Biochemist: The binder covers a largely hydrophobic patch of helix and neighbouring proline-rich loop on 2-hydroxychromene-2-carboxylate isomerase from Parvibaculaceae. It is a nanobody, numbered sequentially along its chain.

Target: MTHPDAPFRFYFFLRSPYVWLAAEQLARDGIDVDPIPVVGFVEGTVFGDPVANPPRLAYVIEDIARIAKRMGLALAPPVDPEDWTPVHNVAELAKREGKGLAFVQAAGRARWTQSAVLDDADVLANIAVSVGIDGTAARSAMGDASLRAQMEKAYAPLIEKDQVFGVPFFAFDAGSKTHRYWGQDRIGMMVDDAREMAVL

Starting binder: QVKLEESGGGLVQAGGSLRLSCAASGSVKNILTLGWFRQAPGKEREFVADIVWFAKTPYYADSVKGRFTIYRDNYKNTVYLQMNSLKPEDTAVYYCNAKDFLDLENYWGQGTQVTVSS

Folding the sequences together gives this model.
Amino acid sequence: MTHPDAPFRFYFFLRSPYVWLAAEQLARDGIDVDPIPVVGFVEGTVFGDPVANPPRLAYVIEDIARIAKRMGLALAPPVDPEDWTPVHNVAELAKREGKGLAFVQAAGRARWTQSAVLDDADVLANIAVSVGIDGTAARSAMGDASLRAQMEKAYAPLIEKDQVFGVPFFAFDAGSKTHRYWGQDRIGMMVDDAREMAVL
Amino acid sequence: QVKLEESGGGLVQAGGSLRLSCAASGSVKNILTLGWFRQAPGKEREFVADIVWFAKTPYYADSVKGRFTIYRDNYKNTVYLQMNSLKPEDTAVYYCNAKDFLDLENYWGQGTQVTVSS
Repeated sequence: MTHPDAPFRFYFFLRSPYVWLAAEQLARDGIDVDPIPVVGFVEGTVFGDPVANPPRLAYVIEDIARIAKRMGLALAPPVDPEDWTPVHNVAELAKREGKGLAFVQAAGRARWTQSAVLDDADVLANIAVSVGIDGTAARSAMGDASLRAQMEKAYAPLIEKDQVFGVPFFAFDAGSKTHRYWGQDRIGMMVDDAREMAVL
Repeated sequence: QVKLEESGGGLVQAGGSLRLSCAASGSVKNILTLGWFRQAPGKEREFVADIVWFAKTPYYADSVKGRFTIYRDNYKNTVYLQMNSLKPEDTAVYYCNAKDFLDLENYWGQGTQVTVSS
């Protein structure tokens, strides 16, 4: 499910509830993606942070509640970690072992259904183990500055090329064009378009 | 259910300062936002400031930006409103408000009077 040759690039950041819901849908539907953590991204995107916009935050909570209900998923209040680097470093480790989407799904589920704190070493090790990643390797990845530098070097050009402005974000190439989709609710349309263009 | 207890209101001269506090108890795990509204005589209750609990992010009404600061206690389910450069227009009953994460319902404290004399 997490392969550099997968037709769809899947840009994610684990703070987002829609990233979690997208990972759940991708897994259920068996959609093969290349999960790309959005690292080094400047805060203050075009659409801003819903947390700083009360009407938008209320809408997001209403919306994820109805989506989770329709998908038969639980929902609990999240807890923001002090540092988002550890979980994304472990996500990269998992990606390199072919378990990137599984990790994104498991971490998102832990955050949004169990109120898990995603910079806690025991929490991250347990999530990693649940998707088949060595817990000691996960703990070592959390603070690995070399791994982080590799991620930023590898992914900054892709984020720029696809002009990623929010998450979850998807892209695929057909001929000389890149086709882009923003939001969990665009996954179905993206798959349909890719089939029509004979990418799938 | 969430219970809210305010304190810190009082009488102050224009230009002065006050700090309000609101302690949340009961079902505090489910707090989405915790903060303050106010109601002046003859006016509708209006938003002042709150914190998105899980993110610790403050938000302010335009009328109080730069003068009021909202912050939470790291060890308690308590929010504070530091009110500086108070104006007579800030005179109101200040209500603590919590919004629940799951059902988005609002819970209110009893209110605390703030009076700013000229």

How do they meet?

Structural biologist: The structures and binding changes are all computed, with none confirmed by measurement. In the binder's CDR2, V52, F54, A55 and T57 surround target V51. L32 in CDR1 joins F101 and L104 in CDR3 around target I61.

Biochemist: What would you expect L32Y, V52T and F101Y to do to binding?

Structural biologist: Probably weaken it greatly, with no reliable pose predicted. All three positions hold hydrophobic contacts, F101 spanning target I61 and L75 to P78. Each mutation adds a hydroxyl, which may be costly to bury.

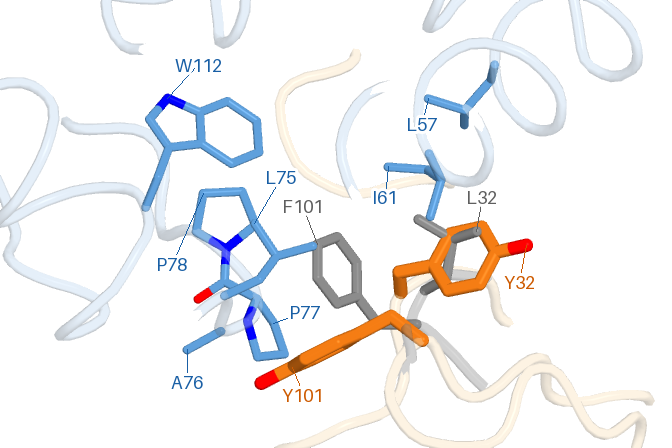
F101Y and L32Y are laid onto the earlier pose, with old side chains gray, new ones orange and target residues, including I61 and P78, blue. Here and below, any dashes link polar atoms that lie close in one sampled model; the text goes by what most predictions agree on, which may be fewer bonds.

Biochemist: Claim: L32V, F54N and T57K make a better binder than the start. Agree or disagree?

Structural biologist: Disagree; predicted binding is far worse, and the pose is uncertain. F54 ordinarily rests against target V51, P78 and D80, with a backbone hydrogen bond to D80. Small, polar asparagine could hardly replace that ring, though the other mutations may contribute.

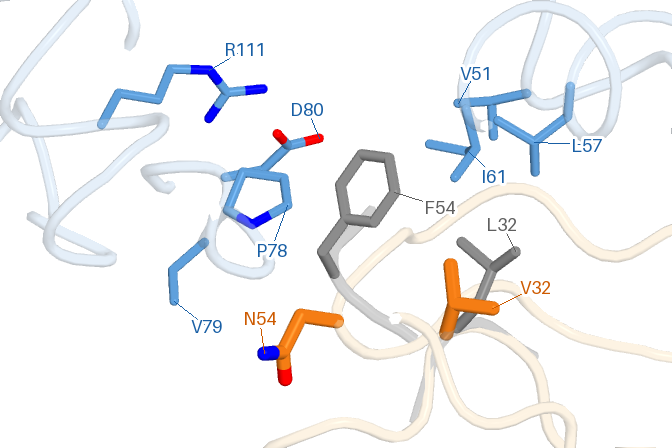
F54N and L32V are overlaid on the earlier pose near target V51, I61 and D80.

Biochemist: Is the binder worse after F54L and F101L?

Structural biologist: Yes, it is predicted to bind far worse, without a convincing placement. Both original rings touch target P78. Leucine is still hydrophobic, so size or flatness probably matters at one or both positions.

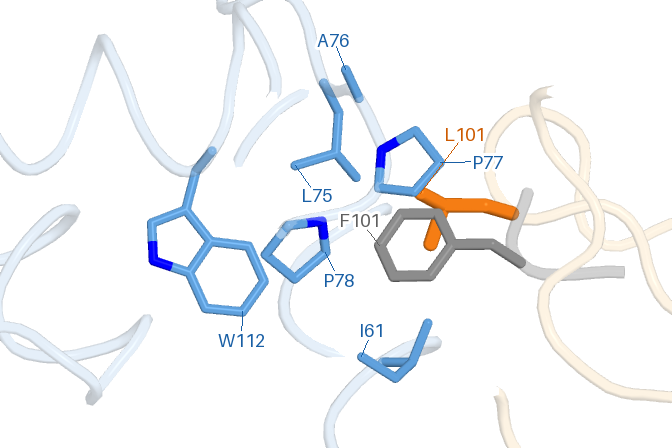
F101L is shown with target I61 and L75 to P78.

Biochemist: Is a design with F54Y, A55V and F101L likely to gain or lose affinity?

Structural biologist: It is expected to lose a great deal. Two side chains beside target V51 grow while the one against target I61 shrinks. With no dependable pose, I cannot separate crowding from lost packing.

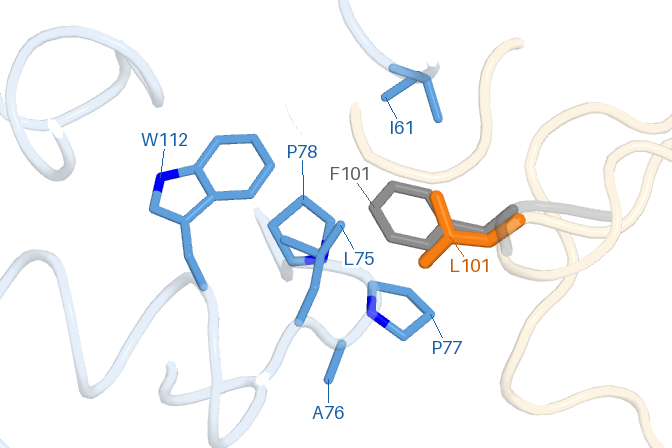
F101L is superimposed on the earlier pose beside target I61, P77 and P78.

Biochemist: Where does a design with K29Y and A55S stand relative to the start?

Structural biologist: Level in predicted binding, so the start remains the best design so far. Either side chain at binder position 29 only grazes target P77. Serine exchanges alanine's packing against target V51 for glancing contacts with R15, V51 and D80.

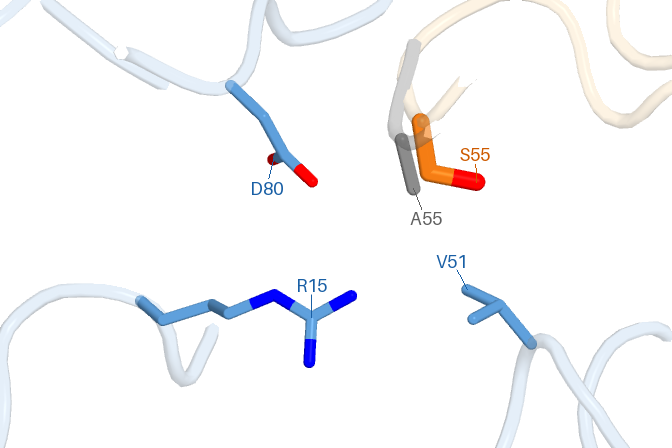
A55S is shown with target R15, V51 and D80.

Biochemist: Is the binder improved by K29L, L32I and F101L?

Structural biologist: It appears not; modelled binding worsens sharply, and no clear pose emerges. L32 and F101 both meet target I61, so reshaping them may spoil that fit. F101L recurs in poor designs, though never alone.

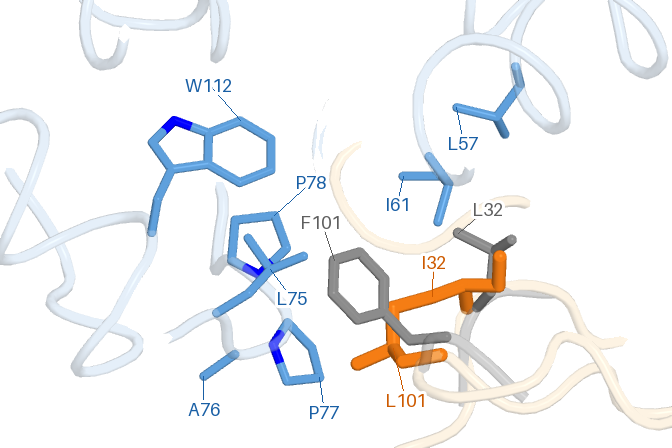
F101L and L32I are laid onto the earlier pose near target I61 and P78.

Biochemist: What would you expect from V52A and F54I?

Structural biologist: Much weaker predicted binding, with no trustworthy placement. The original residues share target V51, and binder V52 also reaches target L57. Shrinking both plausibly leaves that hydrophobic surface poorly covered.

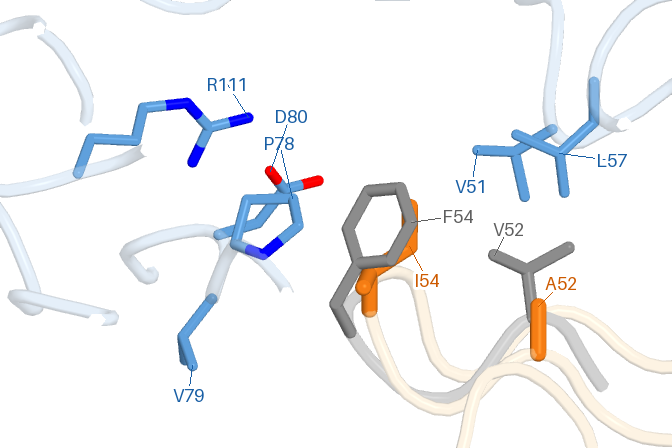
F54I and V52A appear with target V51, L57, P78 and D80.

Biochemist: Claim: K29R with L102F binds better than the start. Agree or disagree?

Structural biologist: Agree, it is predicted to bind better and becomes the best design so far. L102 merely brushes target L75, whereas F102 packs against target P77, and aromatic faces suit proline rings. R29, like lysine, hardly meets that proline, while binder Y59 loses target A52. The new ring is the likelier cause, but it is not isolated.

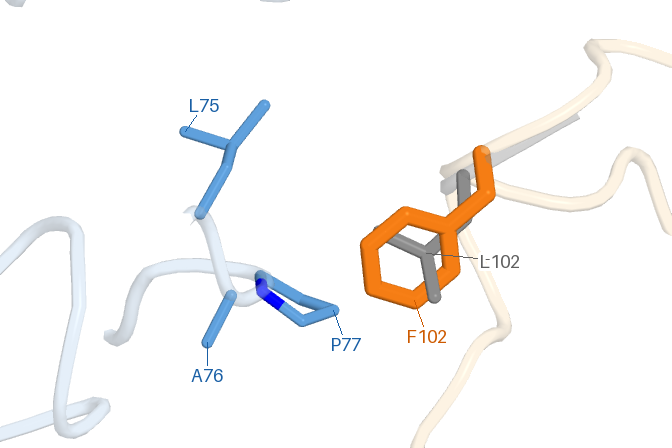
L102F is shown with target L75, A76 and P77.

Biochemist: Is that design worse after A55S, L104F and N106D?

Structural biologist: No, computed binding improves, and all three carry forward. F104 keeps leucine's contacts with target I61 and E62 and adds A58, suggesting fuller coverage of the helix. Binder position 55 still touches target V51, and position 106 has no steady contact either way. Meanwhile F101 releases target L75 and A76, and F102 picks up L75.

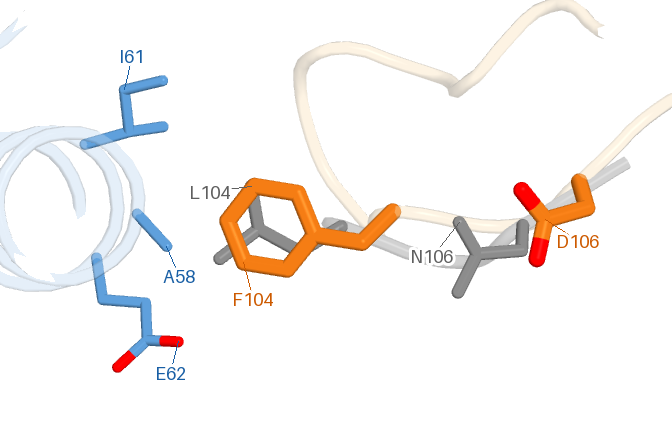
L104F and N106D appear with target A58, I61 and E62.

Biochemist: Would R29F, S55F and T57A gain or lose affinity?

Structural biologist: They are predicted to lose it heavily, leaving the pose unresolved. S55 and T57 both sit against target V51. A bulky ring may crowd that spot, while alanine may leave a gap.

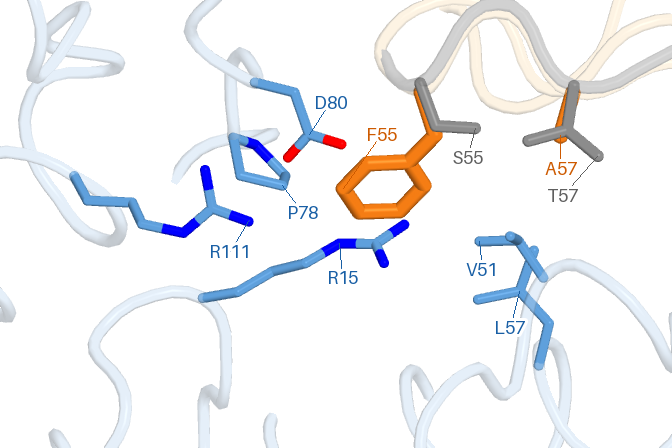
S55F and T57A appear with target R15, V51 and D80.

Biochemist: Where do R29Y, T57K and F101R leave us against the best design so far?

Structural biologist: Far behind in predicted binding, without a credible pose. T57 meets target V51, and F101 meets target I61, P77 and P78. These nonpolar partners probably offer little compensation for burying a charge.

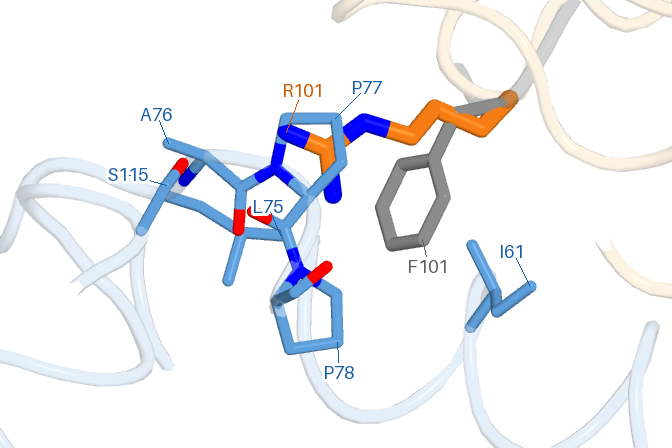
F101R is overlaid on the earlier pose near target I61, P77 and P78.

Biochemist: Is the binder improved by F54M and T57Y?

Structural biologist: It appears not; predicted binding worsens. In the best design so far, F54 touches target V51, L57, P78 and D80. Methionine keeps only the P78 packing and the backbone hydrogen bond to D80. Y57 retains target V51 and adds A52, apparently too little to compensate.

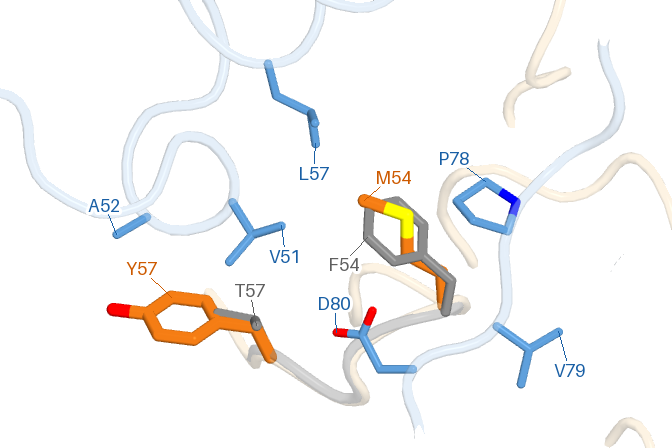
F54M and T57Y appear with target V51, A52, P78 and D80.

Biochemist: What should R29M, F54L and S55P do to binding?

Structural biologist: Weaken it severely, by the predictions, which settle on no pose. Leucine removes the ring bridging target V51 and P78. Proline next door might also distort the backbone that bonds to target D80.

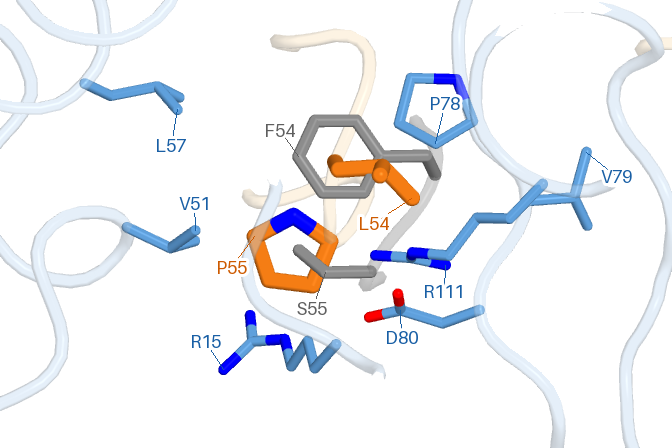
F54L and S55P appear with target V51, P78 and D80.

Biochemist: Claim: S55A, K56N and Y59M beat the best design so far. Agree or disagree?

Structural biologist: Agree, modelled binding is better, and all three are kept. Y59 has no steady contact by now, whereas flexible, nonpolar M59 settles against target P54. Restored A55 still meets target V51. N56 gives up lysine's salt bridge to target E82, so that pairing seems dispensable in this combination.

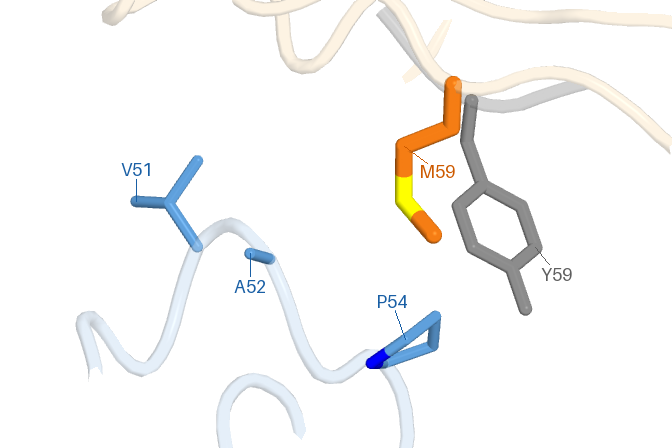
Y59M is shown with target V51, A52 and P54.

Biochemist: Is that binder worse after L32F, M59Y and F102S?

Structural biologist: Yes, far worse in the predictions, with no reliable placement. Serine removes a ring now covering target L75, A76 and P77. Larger residues beside target I61 and P54 could add to the damage.

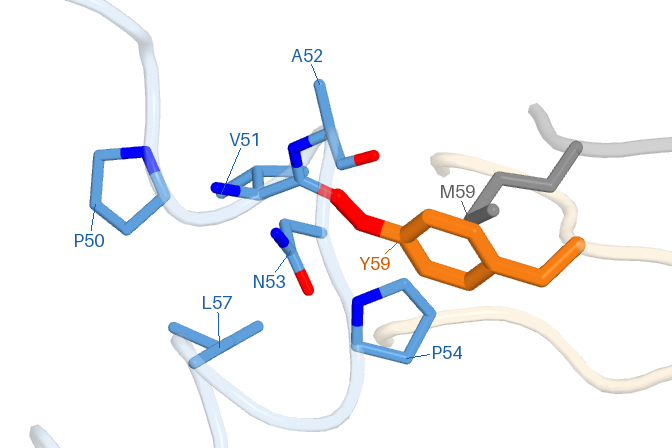
M59Y is shown with target A52, P54 and L57.

Biochemist: Are L32F and F104L likely to gain or lose affinity?

Structural biologist: A large loss is predicted. Returning to leucine at binder position 104 keeps target A58 and E62 but drops I61. Yet F32 adds target L57 to its I61 contact, and F101 regains target L75 and A76. The contacts alone do not explain so large a fall.

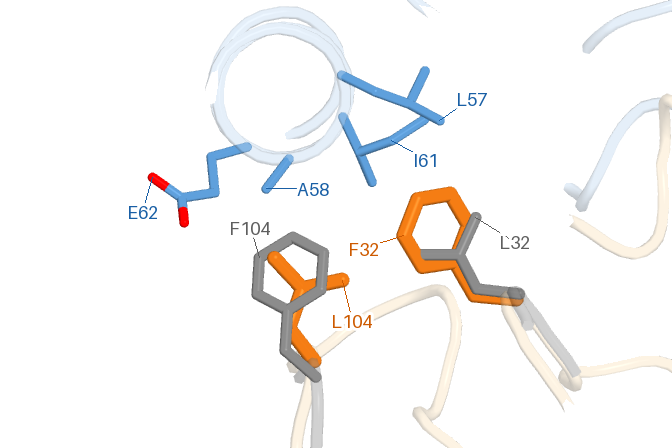
F104L and L32F appear with target L57, A58, I61 and E62.

Biochemist: Where does a design with R29Q, M59L and F101S stand?

Structural biologist: Far behind the best design so far in computed binding, and its pose is uncertain. Serine is probably too small and polar to bridge target I61, P77 and P78 as F101 does. Leucine may also fit target P54 differently from methionine.

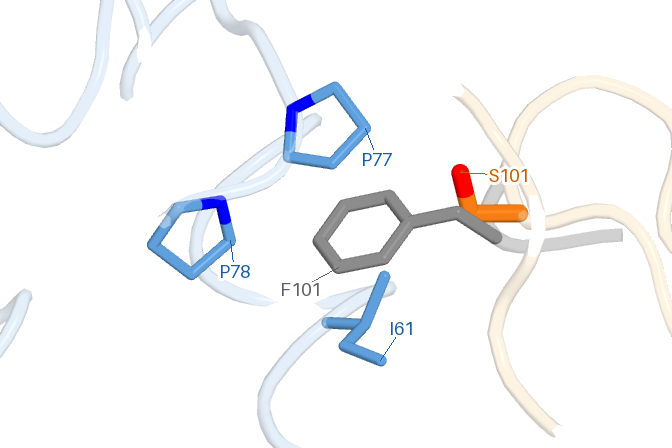
F101S is laid onto the earlier pose beside target I61, P77 and P78.

Biochemist: Is the binder improved by M59Y, F101W and F104Y?

Structural biologist: It appears not; predicted binding falls steeply. Y59 keeps target P54, and W101 adds target W112 to the old ring's contacts. However, Y104 holds only target A58, losing I61 and E62, and binder F54 loses target L57. Extra bulk or the hydroxyl at 104 may unsettle the fit along the helix.

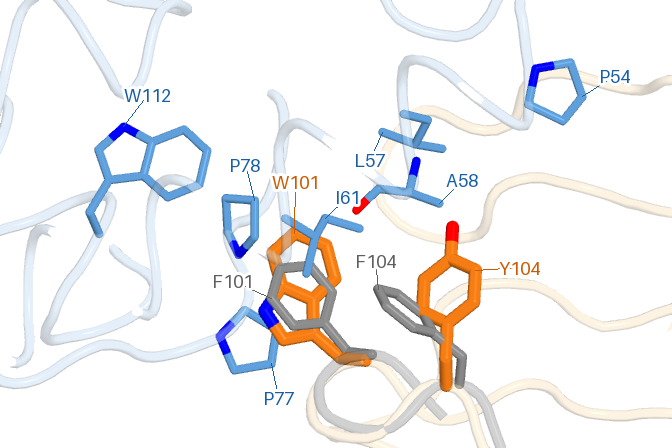
F101W and F104Y appear with target A58, I61, P78 and W112.

Biochemist: Which design is best overall?

Structural biologist: The one carrying K29R, K56N, Y59M, L102F, L104F and N106D. It is predicted to bind far better than the start, with moderate confidence in its modelled interface.

Final binder: QVKLEESGGGLVQAGGSLRLSCAASGSVRNILTLGWFRQAPGKEREFVADIVWFANTPMYADSVKGRFTIYRDNYKNTVYLQMNSLKPEDTAVYYCNAKDFFDFEDYWGQGTQVTVSS

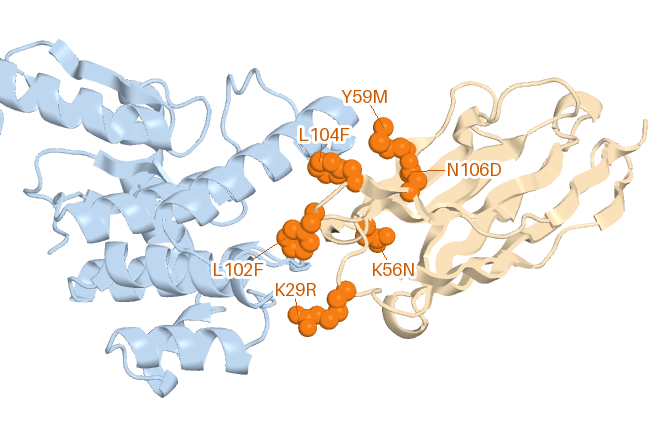
The whole final complex shows the target in pale blue, the binder in pale orange and side chains differing from the start as orange spheres.

Biochemist: What does this target want from a binder?

Structural biologist: The predictions favor closely fitted hydrophobic packing, led by phenylalanines. Binder F54 links target V51 and L57 to P78 and D80, alongside its backbone hydrogen bond. F101 bridges target I61 and the loop prolines, F102 covers target L75 to P78's neighbour P77, and F104 lies along target A58, I61 and E62.

Around those rings, they favor L32 against target I61, compact V52 and T57 against target V51, alanine or serine at binder position 55, and M59 against target P54. Binder positions 29, 56 and 106 end up making little or no contact.

They disfavor designs that replace those phenylalanines, even conservatively, alter L32, or put charge or extra bulk beside target V51. Because every design changes several residues together, each position's preference remains an inference.